Engineer: What surface does this minibinder cover on its target, a Corynebacterium DUF3558 domain-containing protein?

Target: MKRTVALVALLPLAACAPSQDLQEHLLHDAPFTLADVARESTGKTVDRAYAWCPYHDASQAAALGFNEQDFFSINRNPSAWETRTGIGLIFTDGSSSVEWFEPEEINACGNGIESGTELDPGAELRTHVEKVGYSGSSSGIDQREVRVLER

Starting binder: SKSLREQIRELLRHLFGGAITDQEEKKRILRSFVENPKLKKALRRHMENGLISPYVSHKLVKMAEEFGIDIDN

This is the structural model for those sequences.
């Protein structure tokens, strides 16, 4: 019984959950580059980096070299496709990844950023905090803090 | 036939999905969409009811203003 339970628990841990390394760095407001985080976490060299915004076109993602698996969690969930932002990386070995963010915490698509906007993997990424108001409660506007990627 | 929500999703994919970059083409697409009163009303209701995120709604309003297209009424 204990060995069977341990095997089941290991299966969830062995699942290839999406990396959250970029989200963790963005939330802590410490300077970093996409290239540095990617090398530290994967050992790979970033060739190109892109923003991915709500309503992204799958044909553009394929044209830029991303794999269908990078968009798996988004393309199977219309609510995520309509709300989530992400940062996609193309590595020098031809592989790719996308890290998708919680929309209530991070917006990678501020002013001047659209799906497919190229980011500099060697530049220090900076964010600012915006308060996003939600109306409709009798207590007034409920505000949440979202970190917005600066261009 | 596609639902109103699916038609709005296709509009937003065309305008913001990244495959279409020509601003005159985006203008034609948005204008053609809102010339249908049923679709125009549905779009307004989706923005008002939060079925379109605040960031996307803001981008859409700004785009409509830049194109000179009335999406409200």
């Amino acid at each position: 019984m204990k060995r069977t339970v341990a095997l089941v628990a290991l299966l969830p841990l062995a699942a290839c959950a999406p990396s959250q390394d970029l989200q963790e760095h963005l939330l802590h407001d410490a300077p970093f580059t996409l290239a540095d985080v990617a090398r530290e976490s994967t050992g790979k060299t970033v060739d190109r980096a892109y923003a991915w915004c709500p309503y992204h076109d799958a044909s553009q993602a394929a044209a830029l070299g991303f794999n269908e698996q990078d968009f798996f969690s988004i393309n199977r969930n219309p609510s995520a496709w309509e709300t989530r932002t992400g940062i996609g990386l193309i590595f020098t070995d031809g592989s790719s990844s996308v890290e998708w963010f919680e929309p209530e915490e991070i917006n990678a698509c501020g002013n001047g950023i659209e799906s497919g906007t190229e980011l500099d993997p060697g530049a220090e990424l900076r964010t600012h905090v915006e308060k996003v108001g939600y109306s409709g409660s009798s207590s007034g506007i409920d505000q949440r803090e979202v970190r917005v990627l600066e261009r | 036939s596609k639902s109103l929500r699916e038609q709005i999703r296709e509009l937003l994919r065309h305008l913001f999905g990244g495959a279409i970059t020509d601003q005159e083409e985006k203008k034609r697409i948005l204008r053609s969409f809102v010339e249908n009163p049923k679709l125009k009303k549905a779009l307004r209701r989706h923005m008002e009811n939060g079925l379109i995120s605040p960031y996307v709604s803001h981008k859409l309003v700004k785009m409509a203003e830049e194109f000179g297209i009335d999406i409200d009424n």

Analyst: Mostly loops, mixing aromatic and acidic side chains. Every structure and outcome here is predicted, not measured.

Engineer: The starting binder is our first reference. What about mutating its glycine 18 to lysine?

Analyst: This loop glycine's backbone hydrogen-bonds to target Gln60. The mutant is expected to be a much weaker binder. It has no reliable placement, perhaps because the loop needs glycine's flexibility.

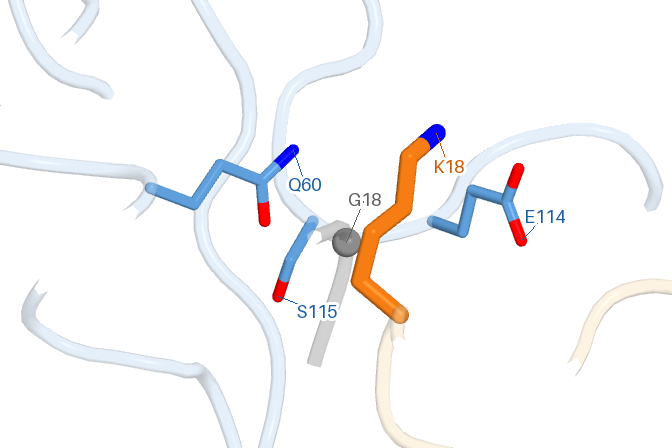
Glycine 18 to lysine near target Gln60, with old side chains gray, new ones orange and target residues blue. Dashes in these pictures mark polar contacts in a single prediction; the discussion ignores those that don't recur across predictions.

Engineer: Arginine 13 to serine, alanine 19 to arginine and serine 32 to lysine?

Analyst: Binder Arg13 meets target Trp81 and salt-bridges target Asp57, which binder Ala19 also touches; position 32 has no steady partner. The modelled interaction gets weaker. The binder shifts and its Arg19 still touches that aspartate, but the salt bridge disappears, a plausible cause.

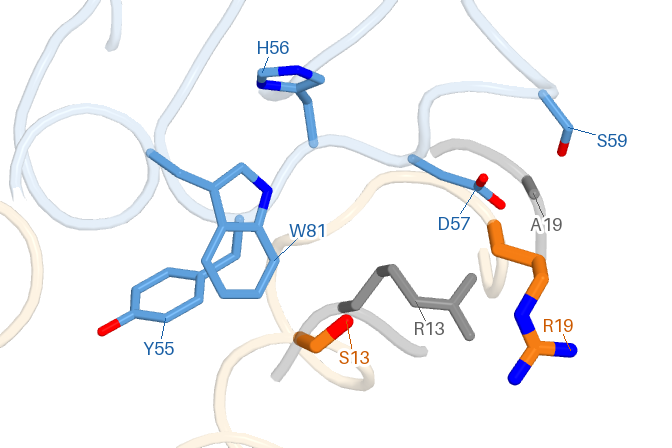
Arginine 13 to serine and alanine 19 to arginine near target Asp57 and Trp81.

Engineer: Valine 56 to lysine?

Analyst: This fourth-helix valine rests on target Pro54 and Tyr55. The modelled interface deteriorates sharply. Lysine reaches the same rings, so burying its charge is probably costly.

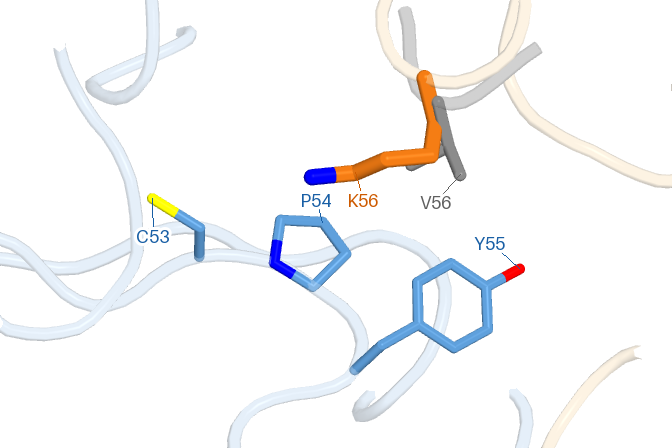
Valine 56 to lysine beside target Pro54 and Tyr55.

Engineer: Arginine 9 to alanine, phenylalanine 16 to asparagine and leucine 51 to lysine?

Analyst: Binder Arg9 lies against target Trp81 and salt-bridges Glu82; the others make little or no contact. The combination is expected to hurt. Binder Asn16 hydrogen-bonds to target Pro54's backbone, but losing arginine's contacts may outweigh that.

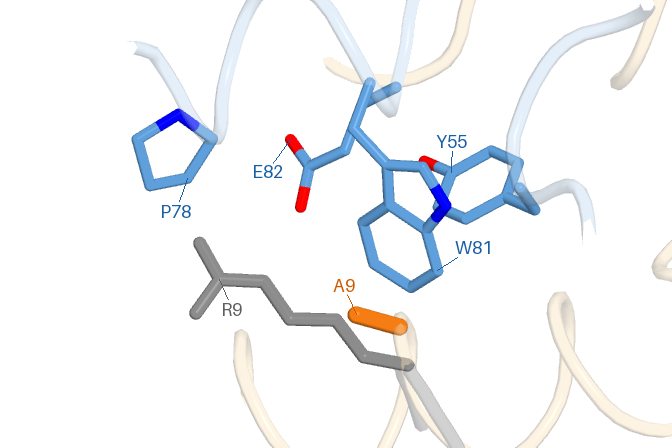
Arginine 9 to alanine near target Trp81 and Glu82.

Engineer: The binder's tyrosine 55 to leucine?

Analyst: From the fourth helix, it touches target Asn107 and Val132. The modelled interface improves, making this the reference. Leucine adds target Pro103 and Val146, and the binder shifts, losing contacts with target Asp57 while its Met47 and Glu48 reach target Tyr134. The smaller side chain may allow better seating.

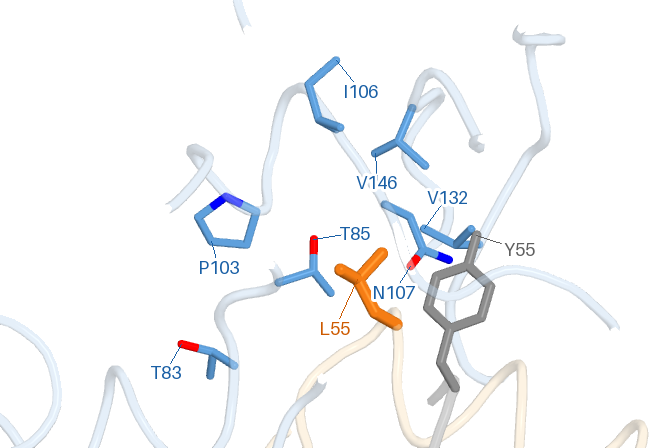
Tyrosine 55 to leucine among target Pro103, Asn107, Val132 and Val146.

Engineer: Methionine 47 to phenylalanine?

Analyst: This third-helix methionine leans on target Tyr134. A weaker binder is expected. Phenylalanine finds no lasting contact, possibly being too rigid to follow methionine's path.

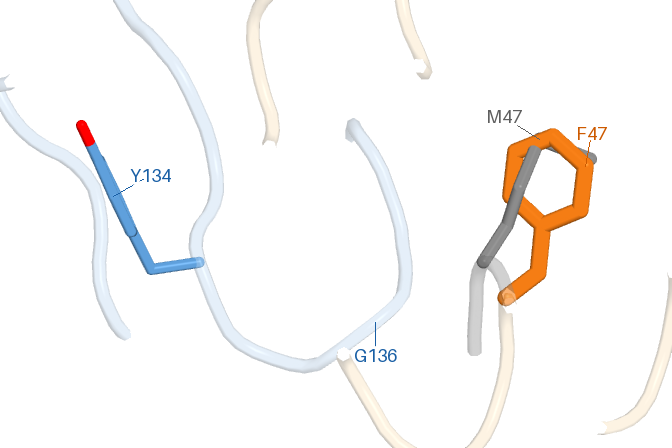
Methionine 47 to phenylalanine near target Tyr134.

Engineer: Leucine 15 to tyrosine?

Analyst: This first-helix leucine grazes target Glu114. The modelled interaction gets weaker. Tyrosine has no steady partner, and binder Arg9 leaves target Tyr55 and Trp81, suggesting an indirect effect.

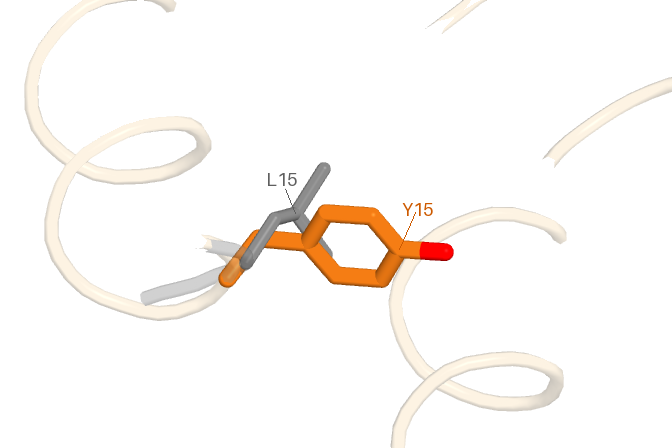
Leucine 15 to tyrosine in the binder.

Engineer: Arginine 13 to serine, leucine 55 to tyrosine and aspartate 72 to phenylalanine?

Analyst: These currently touch the target's Tyr55, Val132 patch and Tyr134, respectively. The modelled interface deteriorates greatly. Serine hydrogen-bonds to target Tyr55's backbone, tyrosine moves to target Pro54, and phenylalanine sits idle. The shifted binder regains target Asp57 but loses several Tyr134 contacts, apparently a poor trade, though no mutation is isolated.

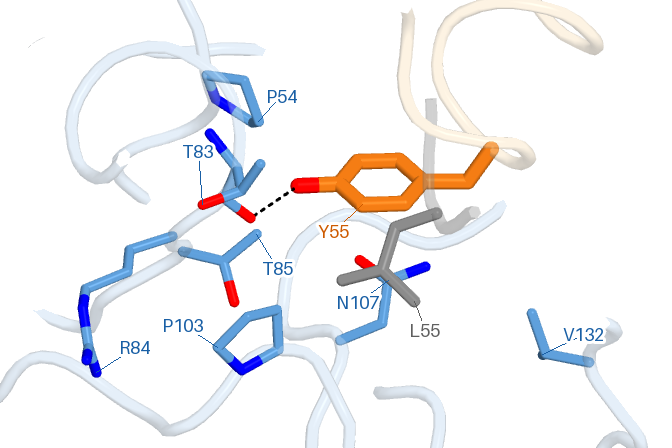
Leucine 55 to tyrosine near target Pro54, Asn107 and Val132.

Engineer: Leucine 12 to glutamate, lysine 26 to glutamine and serine 57 to alanine?

Analyst: In order, they cover target Tyr55, salt-bridge target Glu114 and brush target Tyr134. This is expected to hurt badly. No dependable binding arrangement emerges; charge against a ring and a lost salt bridge could both contribute.

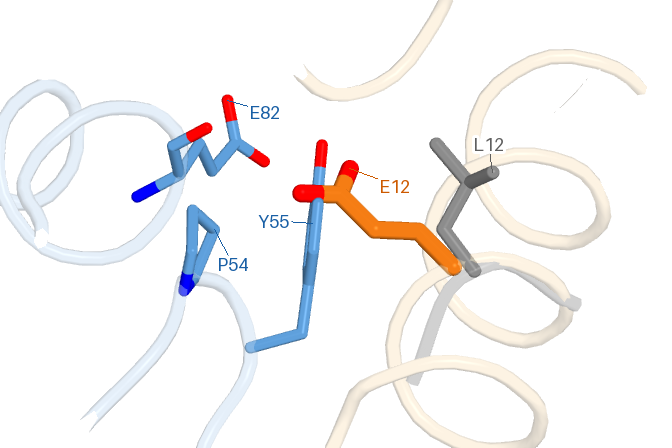
Leucine 12 to glutamate, overlaid on the reference pose near target Tyr55 and Glu82.

Engineer: Leucine 12 to tryptophan?

Analyst: That changes only the first-helix contact with target Tyr55. The mutant is expected to be a far weaker binder. Its placement is uncertain; tryptophan may be too bulky.

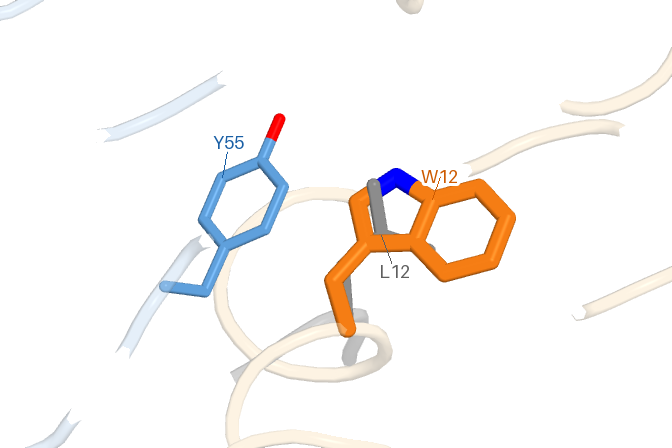
Leucine 12 to tryptophan beside target Tyr55.

Engineer: Glycine 17 to proline?

Analyst: This loop glycine skims the target around His56. The modelled interaction weakens. Proline also touches lightly, while binder Arg9 loses its aromatic contacts, perhaps because the loop stiffens.

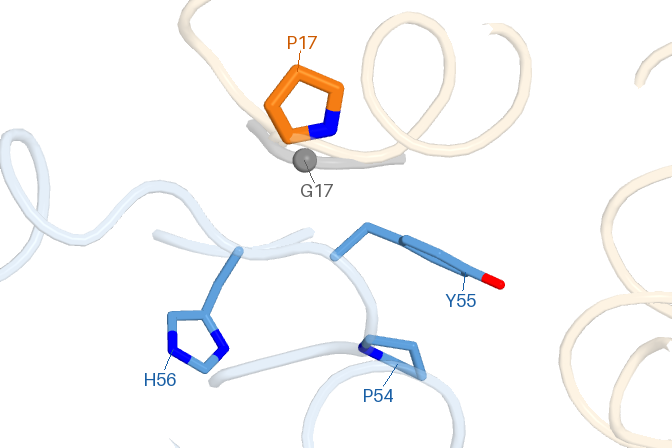
Glycine 17 to proline near target Pro54, Tyr55 and His56.

Engineer: Leucine 15 to arginine?

Analyst: The leucine only just reaches target Glu114. This mutation is expected to hurt. Arginine forms no salt bridge, and binder Arg9 again leaves target Tyr55. Both replacements suggest leucine helps position its helix.

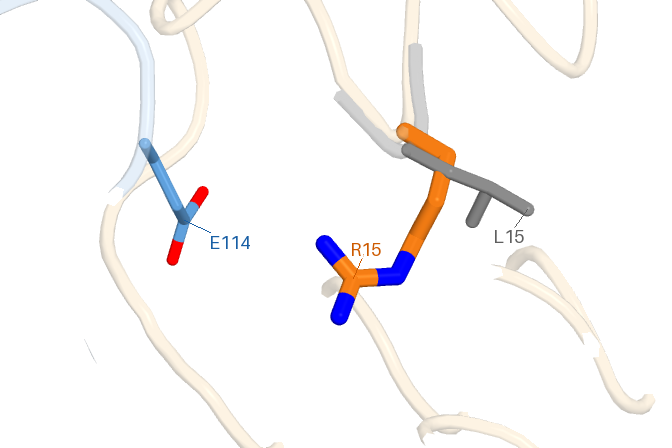
Leucine 15 to arginine near target Glu114.

Engineer: Leucine 12 to phenylalanine, arginine 13 to lysine and lysine 59 to glutamate?

Analyst: The first two contact target Tyr55; the third hydrogen-bonds to the target backbone at Cys109 and Ile113. The modelled interaction gets stronger, and this becomes the reference. Phenylalanine and lysine keep that tyrosine contact, with lysine adding target Trp81. Glutamate hydrogen-bonds to target Asn107 and meets Gly110, despite the target's like-charged Glu130 nearby. The added contacts may explain the gain, but credit cannot be divided.

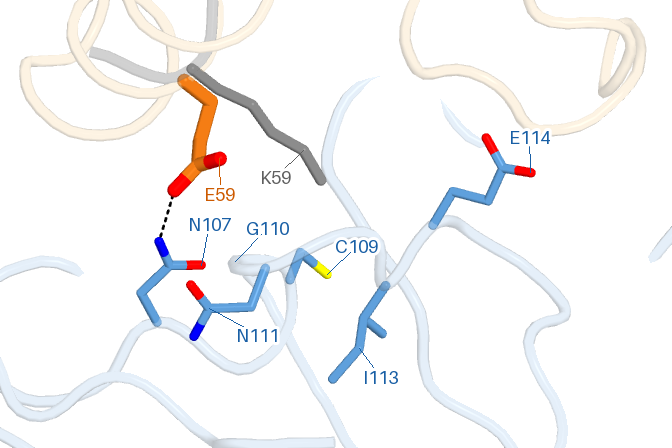
Lysine 59 to glutamate among target Asn107, Cys109, Gly110 and Ile113.

Engineer: The binder's proline 54 to leucine?

Analyst: It lightly touches target Val132 and Gly133. The modelled interface deteriorates. Leucine settles against target Gly133 and Asp142, so contacts don't explain this.

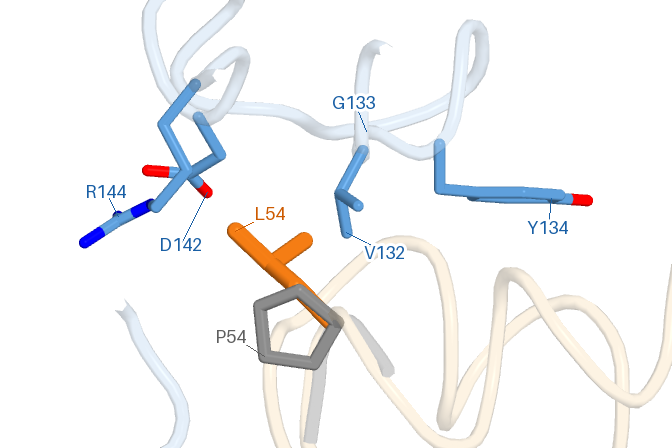
Proline 54 to leucine near target Gly133 and Asp142.

Engineer: Glutamate 35 to serine?

Analyst: This second-helix residue has no regular target partner. The modelled interaction is essentially unchanged, so the reference stays. Serine has none either, which probably explains it.

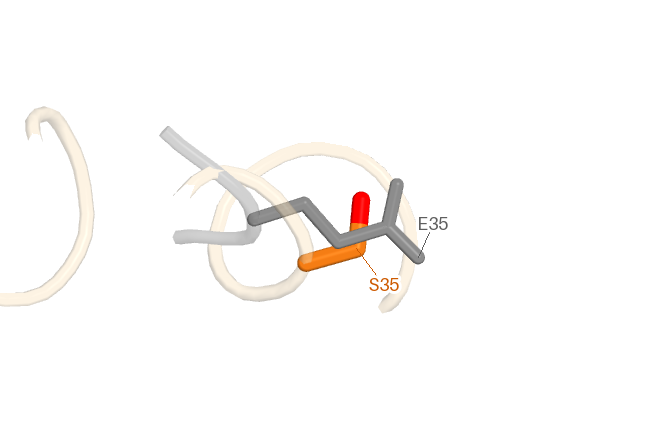
Glutamate 35 to serine in the binder.

Engineer: Lysine 26 to asparagine, serine 53 to phenylalanine and histidine 58 to isoleucine?

Analyst: Lysine pairs with target Glu114, serine sits against target Thr83, and histidine hydrogen-bonds to target Glu130 while touching Val132. A much weaker binder is expected. No convincing placement remains, possibly through lost polar contacts or crowding.

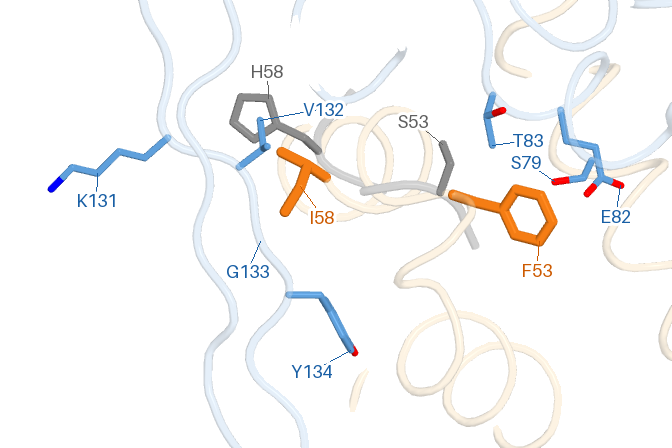
Histidine 58 to isoleucine and serine 53 to phenylalanine near target Thr83 and Val132.

Engineer: Isoleucine 20 to valine?

Analyst: This loop residue brushes target Glu114. The mutation is expected to help and joins the reference. Valine's contact is equally faint; binder Leu55 gains target Thr85, while binder Lys13 leaves target Tyr55. The contacts offer no clear explanation.

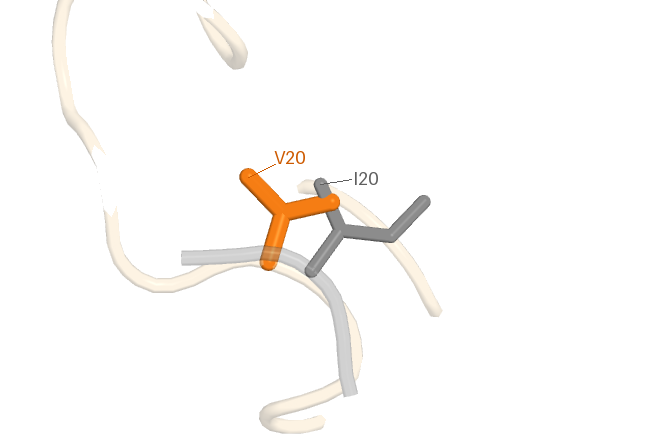
Isoleucine 20 to valine in the binder.

Engineer: Which design is best overall?

Analyst: This reference, carrying Phe12, Lys13, Val20, Leu55 and Glu59, is expected to be a much stronger binder than the start: SKSLREQIRELFKHLFGGAVTDQEEKKRILRSFVENPKLKKALRRHMENGLISPLVSHELVKMAEEFGIDIDN

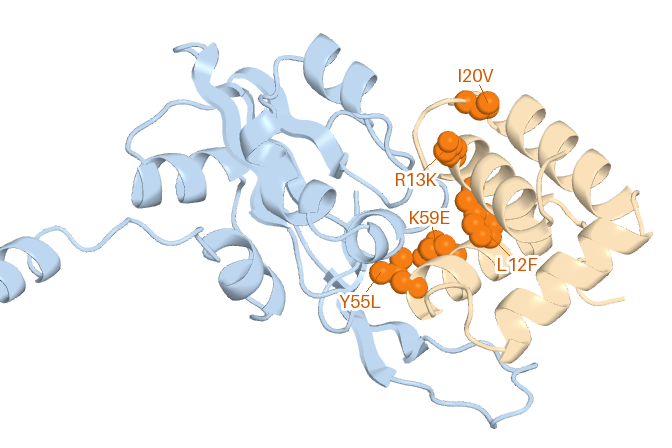
The final complex, with target pale blue, binder pale orange and changed side chains as orange spheres.

Engineer: What does this target want from a binder?

Analyst: The predictions favor hydrophobic contacts: binder Phe12 and Val56 on target Tyr55, compact binder Leu55 against target Thr85 and Asn107, and flexible binder Met47 on target Tyr134.

Around these, they favor positive side chains facing acids: binder Arg5 and Arg9 with target Glu82, binder Lys26 with target Glu114, and binder Lys62 with target Glu130. The binder's His58 and Glu59 supply hydrogen bonds, and its Lys13 covers target Trp81, though none of these polar residues is tested alone.

Within the binder, they also favor Leu15, Gly17, Gly18, Val20 and Pro54, and disfavor lysine at 56, tryptophan at 12, phenylalanine at 47 and tyrosine at 55.